Interviewer: The target is DNA-binding TFAR19-related protein (PDCD5), from the TACK group: MSYPNSDDENNISQEKNSELKAQKEQMLKQLLSPDARSRLNNIRMVKPDLANLVETYLVNLAAQGKMSGQISDEQLKQILLSIQQPKRDFKINRV

The starting antibody Fv, with heavy (HC) and light (LC) chains each numbered sequentially, is: VH: EVQLVESGGGLVQPGGSLRLSCAASGFSISSYVMHWVRQSPGKGLEWVARINPSGSVTRYADSVKGRFTISADTSKNTAYLQMNSLRAEDTAIYYCSRSNISKPFAHDYWGQGTLVTVSS VL: DIQMTQSPILLSASVGDRVTITCRASQDIMFLLAWYQQRTNGSPRLLIYSYSNLYSGVPSRFSGSRSGTDFTLTISSLQPEDEADYYCQQSHSAPDTFGAGTKVEIK

Folding the sequences together gives this model.
């Protein structure tokens, strides 16, 4: 095993991270319908942590072989609803 | 109304075979991941096998790989588990269940179960 | 395989008590935790998905929460019909794995 200096390690790490990001984005392009991909891109602009969570979930689903075909926009909406905290009835608590 | 009804369980000797059926109604199995999950006093709930909605991808627990085969017949809306080379440790209640992406693959409906007993 | 460790194994409580069951995942499972109820001679019944979302038809006395890899099912006021076994289950990584269960008994 070679032992690169700190500058070489940083450059190698950045290149590997860029390759992994590109592989993730290519996989997501194949996993999501065009409308679903557009919705996720819009979510990324406003809530990047939520978008990252959904993307990680979708990549894991592909690895598990649980999907048939692309994820529709309606399915993506249902995933987003299932991640968000359920609303509580605060009218009782506020009176 | 969504229903899953398992059948085909029974008493069988070690090395024998059984075929379990899971008849689904109220939904199309082509829209869900169908599963077999078994329950025994020694191992509790143990996932056994699944088949994706198109039927193109199957997965198995290591304990049954090579011996069990999951399949689906969408024209009968029925999933199957072919169990070969049965062993005493396969003795369990076998449930079929479904999952899909919208409840991030939680098993939202289960059948009543069918008992498989493997003993001499 | 991801191990799901439930505690306690057995819990005895009175009607009206607040009951808490915990489940620890051996590695990160994100939000992908479900809770099931199984009454004597019954099949598992989904209570909670995505660790905190109540499944349709489940009474509001059931709730779920998460702290890292620790997940909690709470019954705010135990009812007689809640006497059952409770299981957690992860769907993050194959194979799906279940906890060993918690038996809840009414005193």
């Amino acid at each position: 095993m070679s032992y690169p200096n700190s500058d070489d390690e940083n450059n190698i790490s950045q290149e590997k991270n860029s390759e992994l990001k590109a592989q993730k984005e290519q996989m997501l392009k194949q996993l999501l319908s065009p409308d679903a991909r557009s919705r996720l891109n819009n979510i990324r602009m406003v809530k990047p942590d939520l978008a990252n969570l959904v993307e990680t979930y979708l990549v894991n689903l592909a690895a598990q072989g649980k999907m048939s075909g692309q994820i529709s926009d309606e399915q993506l909406k249902q995933i987003l609803l299932s991640i968000q905290q359920p609303k509580r009835d605060f009218k009782i608590n506020r009176v | 109304e969504v229903q899953l009804v398992e059948s085909g369980g029974g008493l069988v000797q070690p090395g024998g075979s059984l075929r379990l059926s899971c008849a689904a109604s109220g939904f199309s199995i082509s829209s869900y991941v169908m599963h077999w999950v078994r329950q025994s006093p020694g191992k509790g709930l143990e996932w056994v096998a699944r088949i994706n909605p198109s039927g193109s991808v199957t997965r198995y627990a290591d304990s049954v790989k090579g011996r069990f085969t999951i399949s689906a017949d969408t024209s009968k809306n029925t999933a199957y588990l072919q169990m070969n080379s049965l062993r005493a440790e396969d003795t369990a209640i076998y449930y079929c269940s479904r999952s899909n992406i919208s409840k991030p693959f939680a098993h939202d409906y289960w059948g009543q179960g069918t008992l498989v007993t493997v003993s001499s | 395989d991801i191990q799901m460790t439930q505690s306690p194994i057995l819990l005895s409580a009175s009607v009206g008590d607040r009951v808490t069951i915990t489940c620890r995942a051996s590695q990160d499972i994100m939000f992908l935790l479900a809770w099931y109820q199984q009454r004597t001679n019954g099949s598992p019944r989904l209570l909670i998905y995505s660790y905190s979302n109540l499944y349709s038809g489940v009474p509001s006395r059931f709730s779920g929460s998460r702290s890292g890899t620790d997940f909690t099912l709470t019954i705010s006021s135990l009812q007689p019909e809640d006497e059952a076994d409770y299981y957690c289950q992860q769907s993050h990584s194959a194979p799906d794995t279940f906890g060993a269960g918690t038996k809840v008994e009414i005193k």

Designer: Every structure and binding effect discussed here is computed, not measured.

Interviewer: The first design is LC N53I + LC H92Y. LC Asn53 hydrogen-bonds to the backbone of target Ser82, while LC His92 bonds to target Asn60 and, through its backbone, Gln64. What happens?

Designer: Predicted affinity is lower, so the starting design remains the incumbent. No reliable pose emerges. Isoleucine cannot make asparagine's side-chain hydrogen bond, which may matter, but either mutation could be responsible.

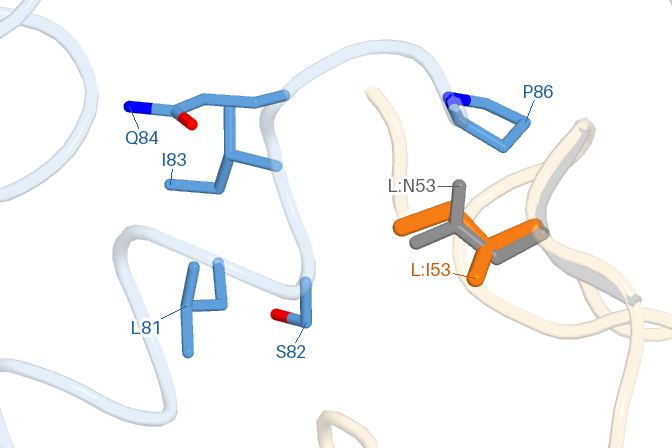
LC N53I laid onto the earlier pose near target Leu81, Ser82 and Ile83, with the old side chain gray, the new one orange and target residues blue. These views use one predicted model apiece and draw its polar contacts as dashes; the text counts only contacts that most of the models share.

Interviewer: LC Met30, in CDR-L1, rests against Leu53, Thr56 and Tyr57 on a target helix. What about LC M30H?

Designer: It is expected to hurt, and the binder's placement becomes uncertain. A polar ring probably suits that largely hydrophobic patch less well than flexible methionine.

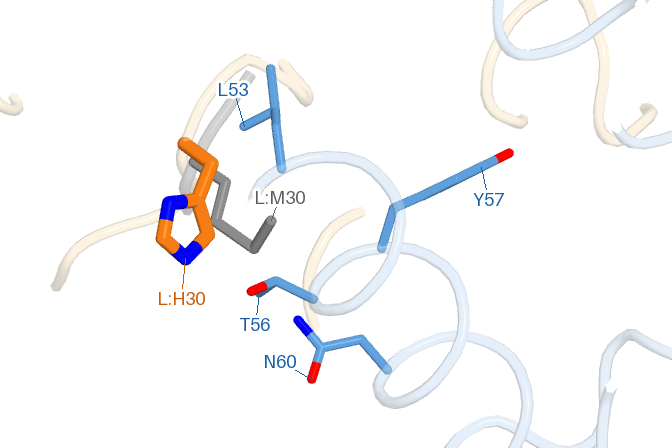
LC M30H beside target Leu53, Thr56, Tyr57 and Asn60.

Interviewer: Consider HC F105W + LC F31M. HC Phe105, in CDR-H3, contacts target Leu61 and Lys66; LC Phe31 contacts target Leu53, Tyr57 and Ile83.

Designer: The pair has lower predicted affinity, with no dependable structure to inspect. Tryptophan might crowd its site, or methionine might cover less surface than the ring it replaces.

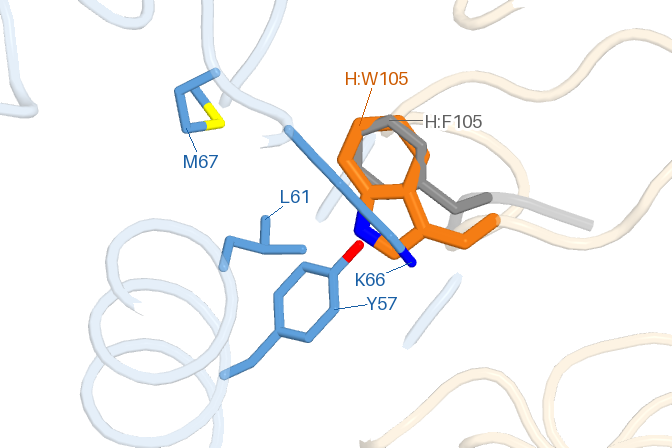
HC F105W among target Tyr57, Leu61, Lys66 and Met67.

Interviewer: HC Val57 touches target Gly65, and HC Ile101 sits against target Leu61, Ile71, Gln75 and Ile79. How does HC V57I + HC I101V fare?

Designer: Predicted affinity is about the same, so the incumbent stays. HC Ile57 still touches target Gly65. HC Val101 keeps the old partners and adds packing and a backbone hydrogen bond with target Tyr57. These small aliphatic changes seem tolerated together.

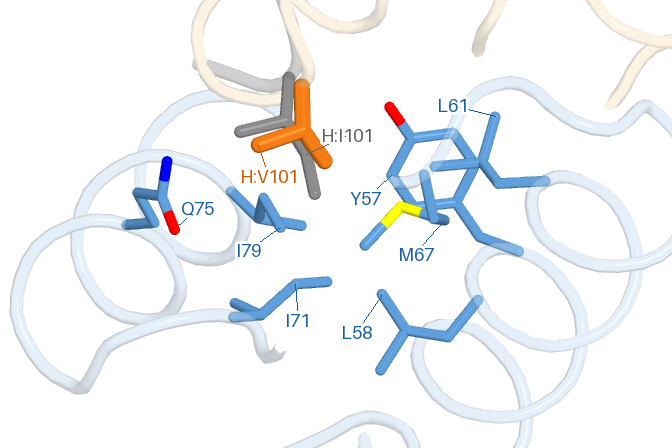
HC I101V with target Tyr57, Leu61, Ile71, Gln75 and Ile79.

Interviewer: And HC I101F, putting a ring against that same mostly hydrophobic patch?

Designer: Again, little change is expected, and it is not adopted. The ring keeps isoleucine's partners and also reaches target Tyr57 and Leu58, with a backbone bond to Tyr57, while HC Ser54 loses a bond to target Ser68. The site apparently accepts several sizes of hydrophobe without rewarding extra contact.

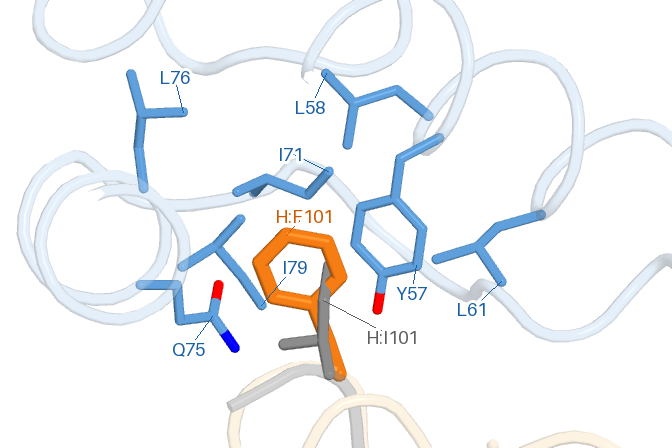
HC I101F with target Tyr57, Leu58, Leu61, Ile71 and Ile79.

Interviewer: Further along CDR-H3, HC Pro104 lies against target Tyr57 and Ser82. What does HC P104I do?

Designer: Predicted affinity is much higher, and this becomes the incumbent. HC Ile104 contacts target Ile79 and Ser82, and HC Phe105 now reaches target Met67. Some contacts disappear, including HC Ile101 with target Leu61. The branched side chain plausibly fits the helix around target Ile79 better, though removing proline's backbone constraint may also let the loop settle.

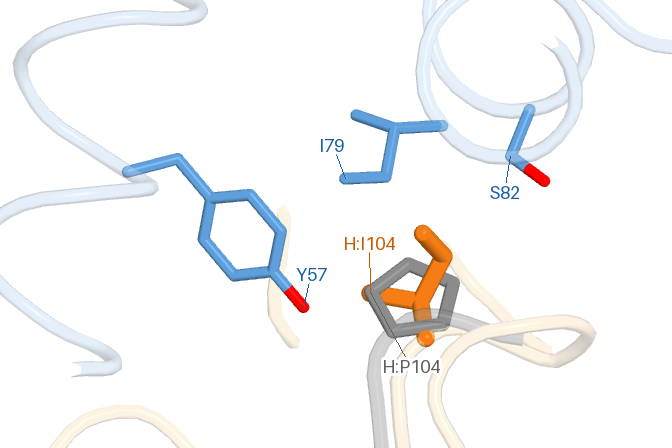
HC P104I facing target Tyr57, Ile79 and Ser82.

Interviewer: On that background comes HC V33Y + HC F105G. HC Val33 touches target Lys66, and HC Phe105 covers target Leu61, Lys66 and Met67.

Designer: That is expected to hurt badly, and the pose is unresolved. Glycine presumably leaves a gap and loosens the loop, while tyrosine could crowd target Lys66. Their effects cannot be separated here.

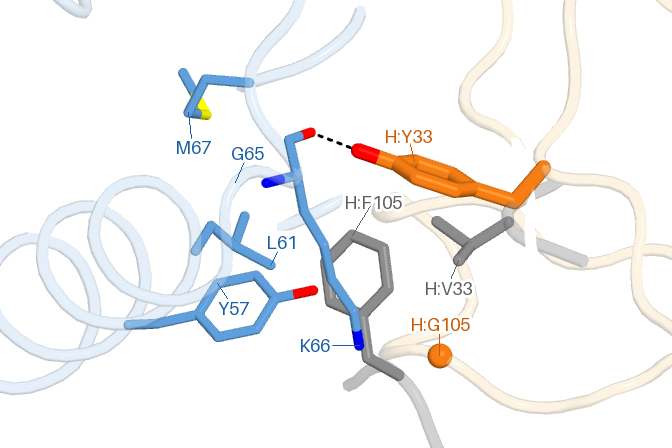
HC V33Y + HC F105G near target Leu61, Gly65, Lys66 and Met67.

Interviewer: What about HC S54R + LC Y49R? HC Ser54 bonds to target Ser68 through both backbone and side chain, while the framework residue LC Tyr49 only grazes target Ser82.

Designer: Predicted affinity is far lower. LC Arg49 gains a hydrogen bond to target Ser82, but HC Arg54 merely brushes target Ser68. Nearby, HC Asn52 loses its packing with target Lys66 and its bond to the Met67 backbone. The long arginine may disrupt CDR-H2's close fit to this target loop, although the LC mutation could contribute.

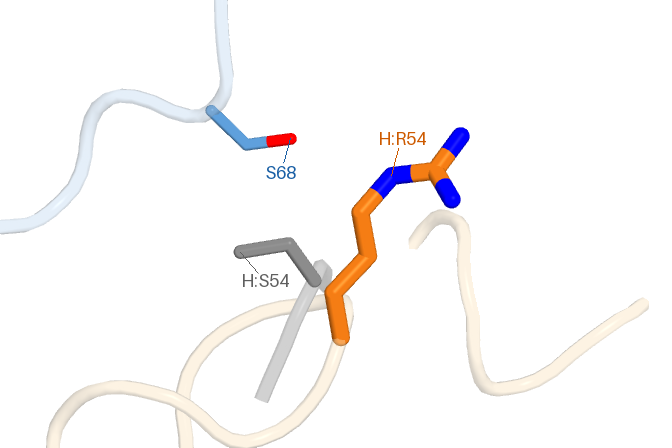
HC S54R next to target Ser68.

Interviewer: In the incumbent, LC His92 bonds through its backbone to target Asn60 and Gln64. What follows from LC H92F?

Designer: Essentially no change in predicted affinity, so histidine stays. The backbone bonds persist, and the new ring leans on target Asn60. That suggests the histidine side chain is not essential on this background.

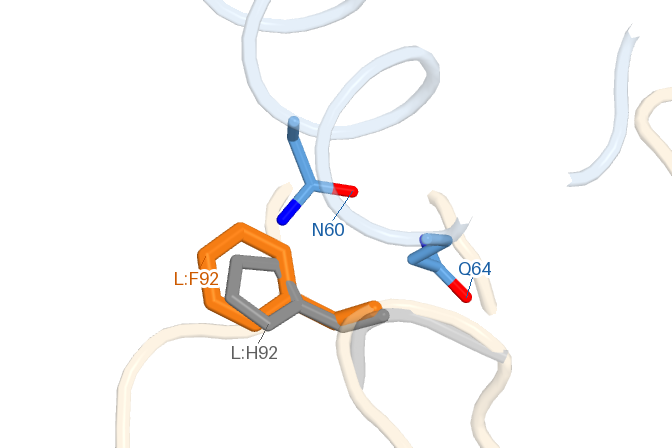
LC H92F alongside target Asn60 and Gln64.

Interviewer: LC Leu32 contacts target Tyr57, and LC Ser93 hardly reaches target Gln64. How does LC L32F + LC S93N compare?

Designer: It comes out with much lower predicted affinity and no trustworthy pose. A rigid ring may not fit beside target Tyr57, which other binder residues already surround, but the asparagine cannot be ruled out.

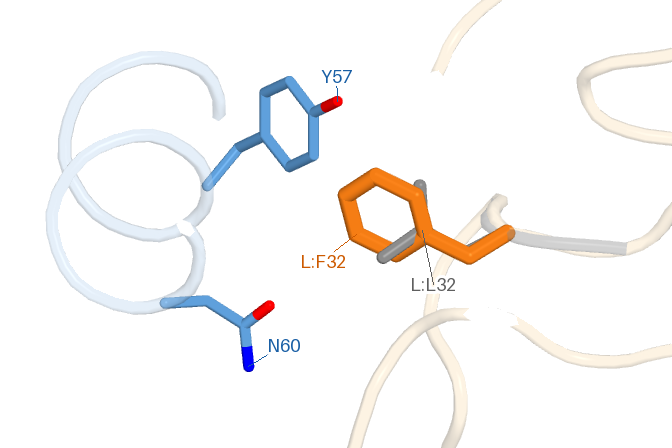
LC L32F laid onto the earlier pose near target Tyr57 and Asn60.

Interviewer: Back at HC Phe105, against target Leu61, Lys66 and Met67, what does HC F105M do alone?

Designer: It is predicted to be roughly neutral, and the incumbent stands. Methionine holds target Leu61 and Lys66 but not Met67. The loop trades some packing for backbone bonds to target Tyr57 and Ser82. A sizeable hydrophobe seems sufficient here, aromatic or not.

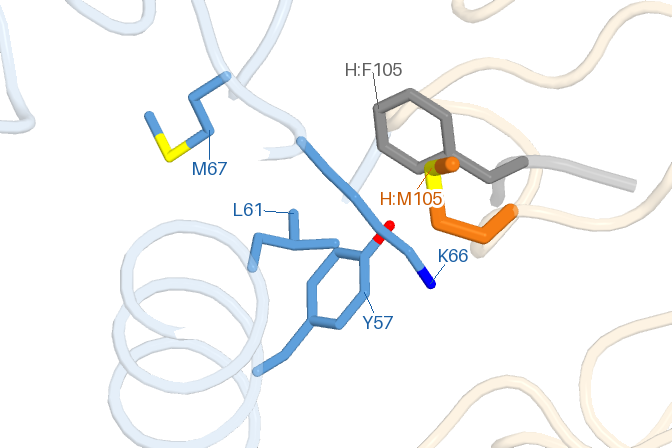
HC F105M among target Tyr57, Leu61, Lys66 and Met67.

Interviewer: Take LC S52I + LC A94D. LC Ser52, in CDR-L2, just skims target Gln85; LC Ala94, in CDR-L3, has no consistent target contact.

Designer: The pair is expected to help, and both join HC P104I in the incumbent. LC Ile52 rests on target Gln85, and LC Asp94 hydrogen-bonds to target Gln64, which loses its bond to the LC His92 backbone. Two nearly idle positions gain partners, which likely explains the improvement, though neither mutation can be credited alone.

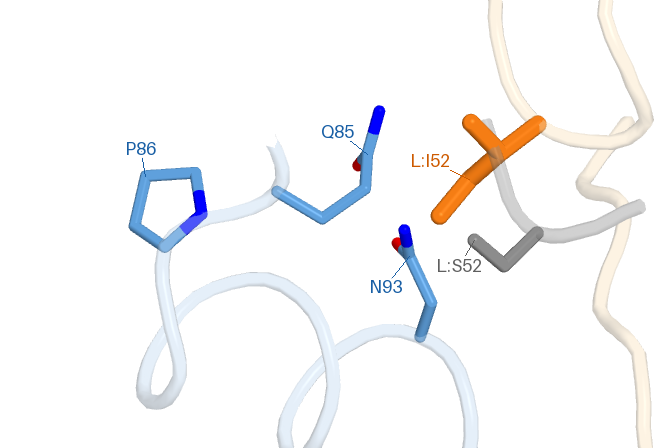
LC S52I near target Gln85, Pro86 and Asn93.

Interviewer: HC Val33 still touches target Lys66, and HC Phe105 target Leu61, Lys66 and Met67. What about HC V33Y + HC F105V?

Designer: Predicted affinity is sharply lower, without a credible pose. Valine may be too short to fill the space that phenylalanine or methionine occupies. However, this design shares HC V33Y with the glycine one, so the tyrosine could explain both losses.

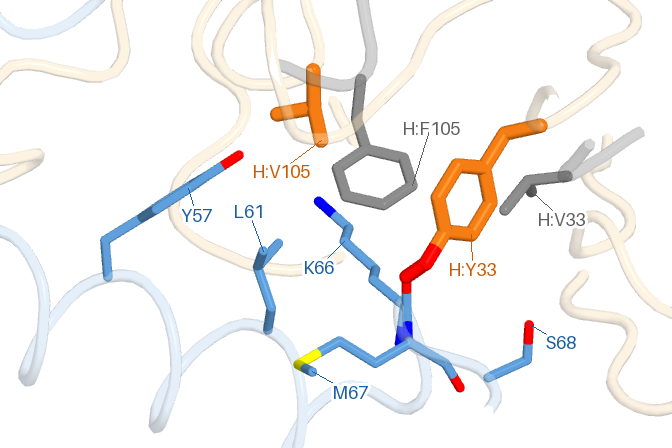
HC V33Y + HC F105V near target Leu61, Lys66, Met67 and Ser68.

Interviewer: HC Ile104 now contacts target Tyr57, Ile79 and Ser82, with HC Phe105 on its usual patch. What comes of HC I104L + HC F105M?

Designer: Predicted affinity holds level, so neither is carried forward. HC Leu104 keeps target Tyr57 and Ser82 and exchanges Ile79 for Ile83. HC Met105 again contacts target Leu61 and Lys66. Similar-sized hydrophobes apparently find a comparable fit.

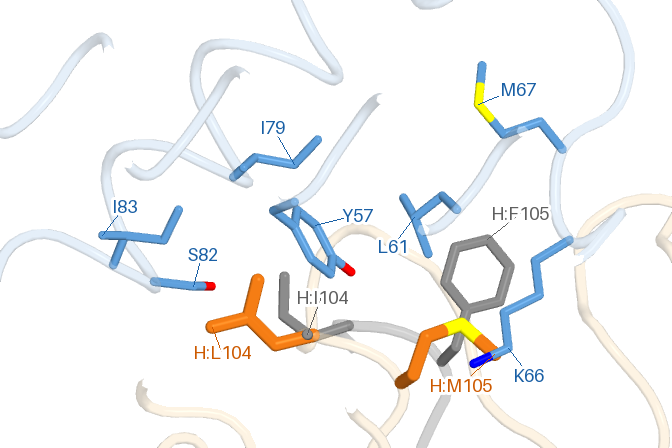
HC I104L + HC F105M with target Tyr57, Leu61, Lys66, Ile79, Ser82 and Ile83.

Interviewer: LC Ser50 makes only glancing contact with target Ser82. And LC S50W?

Designer: It is expected to hurt a great deal. Tryptophan reaches target Gln78, but the binder shifts. Despite some new contacts, HC Asn52 loses target Lys66 and Met67, and HC Ile101 loses target Gln75. There is probably too little room for the ring in the original arrangement.

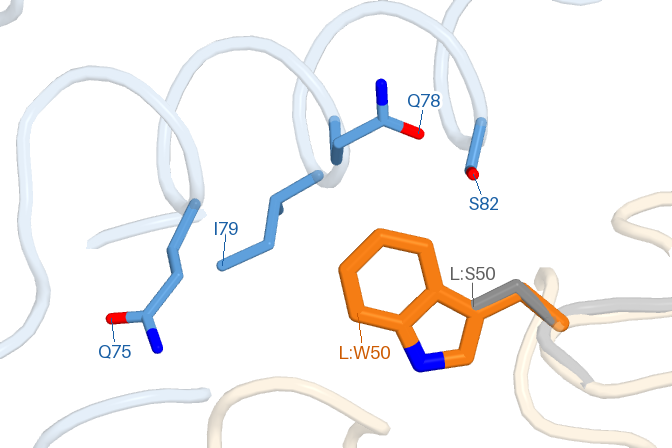
LC S50W, with the old binder laid onto the new pose, near target Gln75, Gln78, Ile79 and Ser82.

Interviewer: LC Phe31 nestles against target Leu53, Tyr57 and Ile83. What does LC F31N do?

Designer: Predicted affinity is lower. Asparagine bonds to the backbone of target Ile83 but gives up the ring's packing. LC Met30 also loses target Thr56, and LC Asp94 its bond to target Gln64. The new polar contact seems a poor trade for covering that hydrophobic surface.

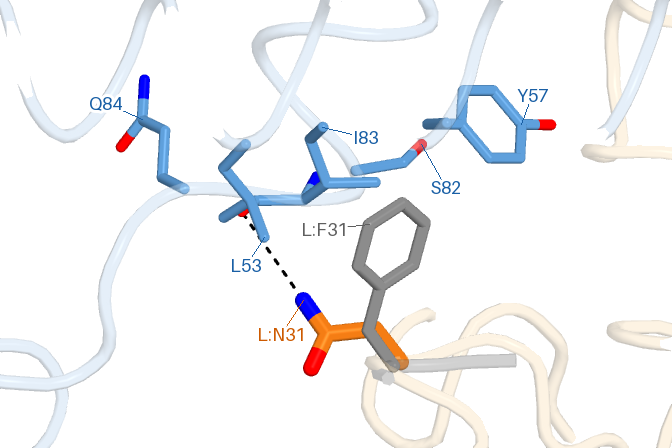
LC F31N beside target Leu53, Tyr57, Ser82 and Ile83.

Interviewer: Which design is best overall?

Designer: The one carrying HC P104I + LC S52I + LC A94D. Its predicted affinity is far higher than the starting design's, and its interface is modelled with confidence. Its sequence is: VH: EVQLVESGGGLVQPGGSLRLSCAASGFSISSYVMHWVRQSPGKGLEWVARINPSGSVTRYADSVKGRFTISADTSKNTAYLQMNSLRAEDTAIYYCSRSNISKIFAHDYWGQGTLVTVSS VL: DIQMTQSPILLSASVGDRVTITCRASQDIMFLLAWYQQRTNGSPRLLIYSYINLYSGVPSRFSGSRSGTDFTLTISSLQPEDEADYYCQQSHSDPDTFGAGTKVEIK

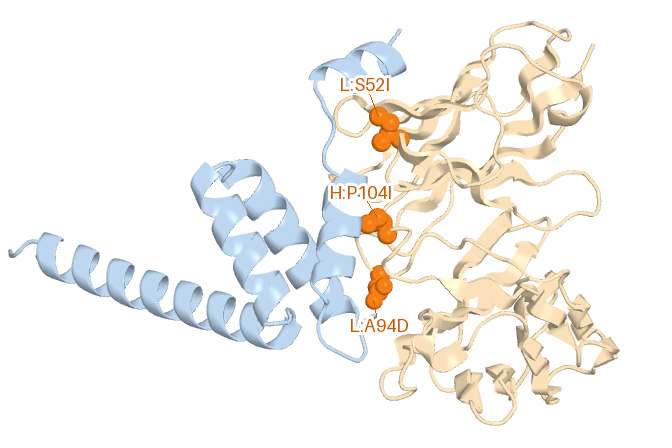
The whole final complex, with the target pale blue, the binder pale orange and the side chains of HC P104I + LC S52I + LC A94D as orange spheres.

Interviewer: So what does this target want from a binder?

Designer: The predictions favor hydrophobic side chains against the helical surface formed by target Leu53, Tyr57, Leu61, Ile79 and Ile83. The clearest gain is isoleucine replacing HC Pro104, with leucine comparable when paired with HC Met105. HC Ile101 can be valine or phenylalanine, and HC Phe105 can be methionine. LC Met30, LC Phe31 and LC Leu32 complete the cover.

Around that core, they favor close polar contacts: HC Arg50 and HC Asn52 with the backbone of target Gln64 and Met67, and LC Asn53 with that of target Ser82. LC Ile52 and LC Asp94, as a pair, add useful contacts with target Gln85 and Gln64.

They argue against polar replacements for LC Met30 or LC Phe31, and against bulk at LC Ser50. With less certainty, because the mutations come in pairs, they also discourage enlarging HC Val33, HC Ser54 or LC Leu32, and replacing HC Phe105 with tryptophan or a small side chain.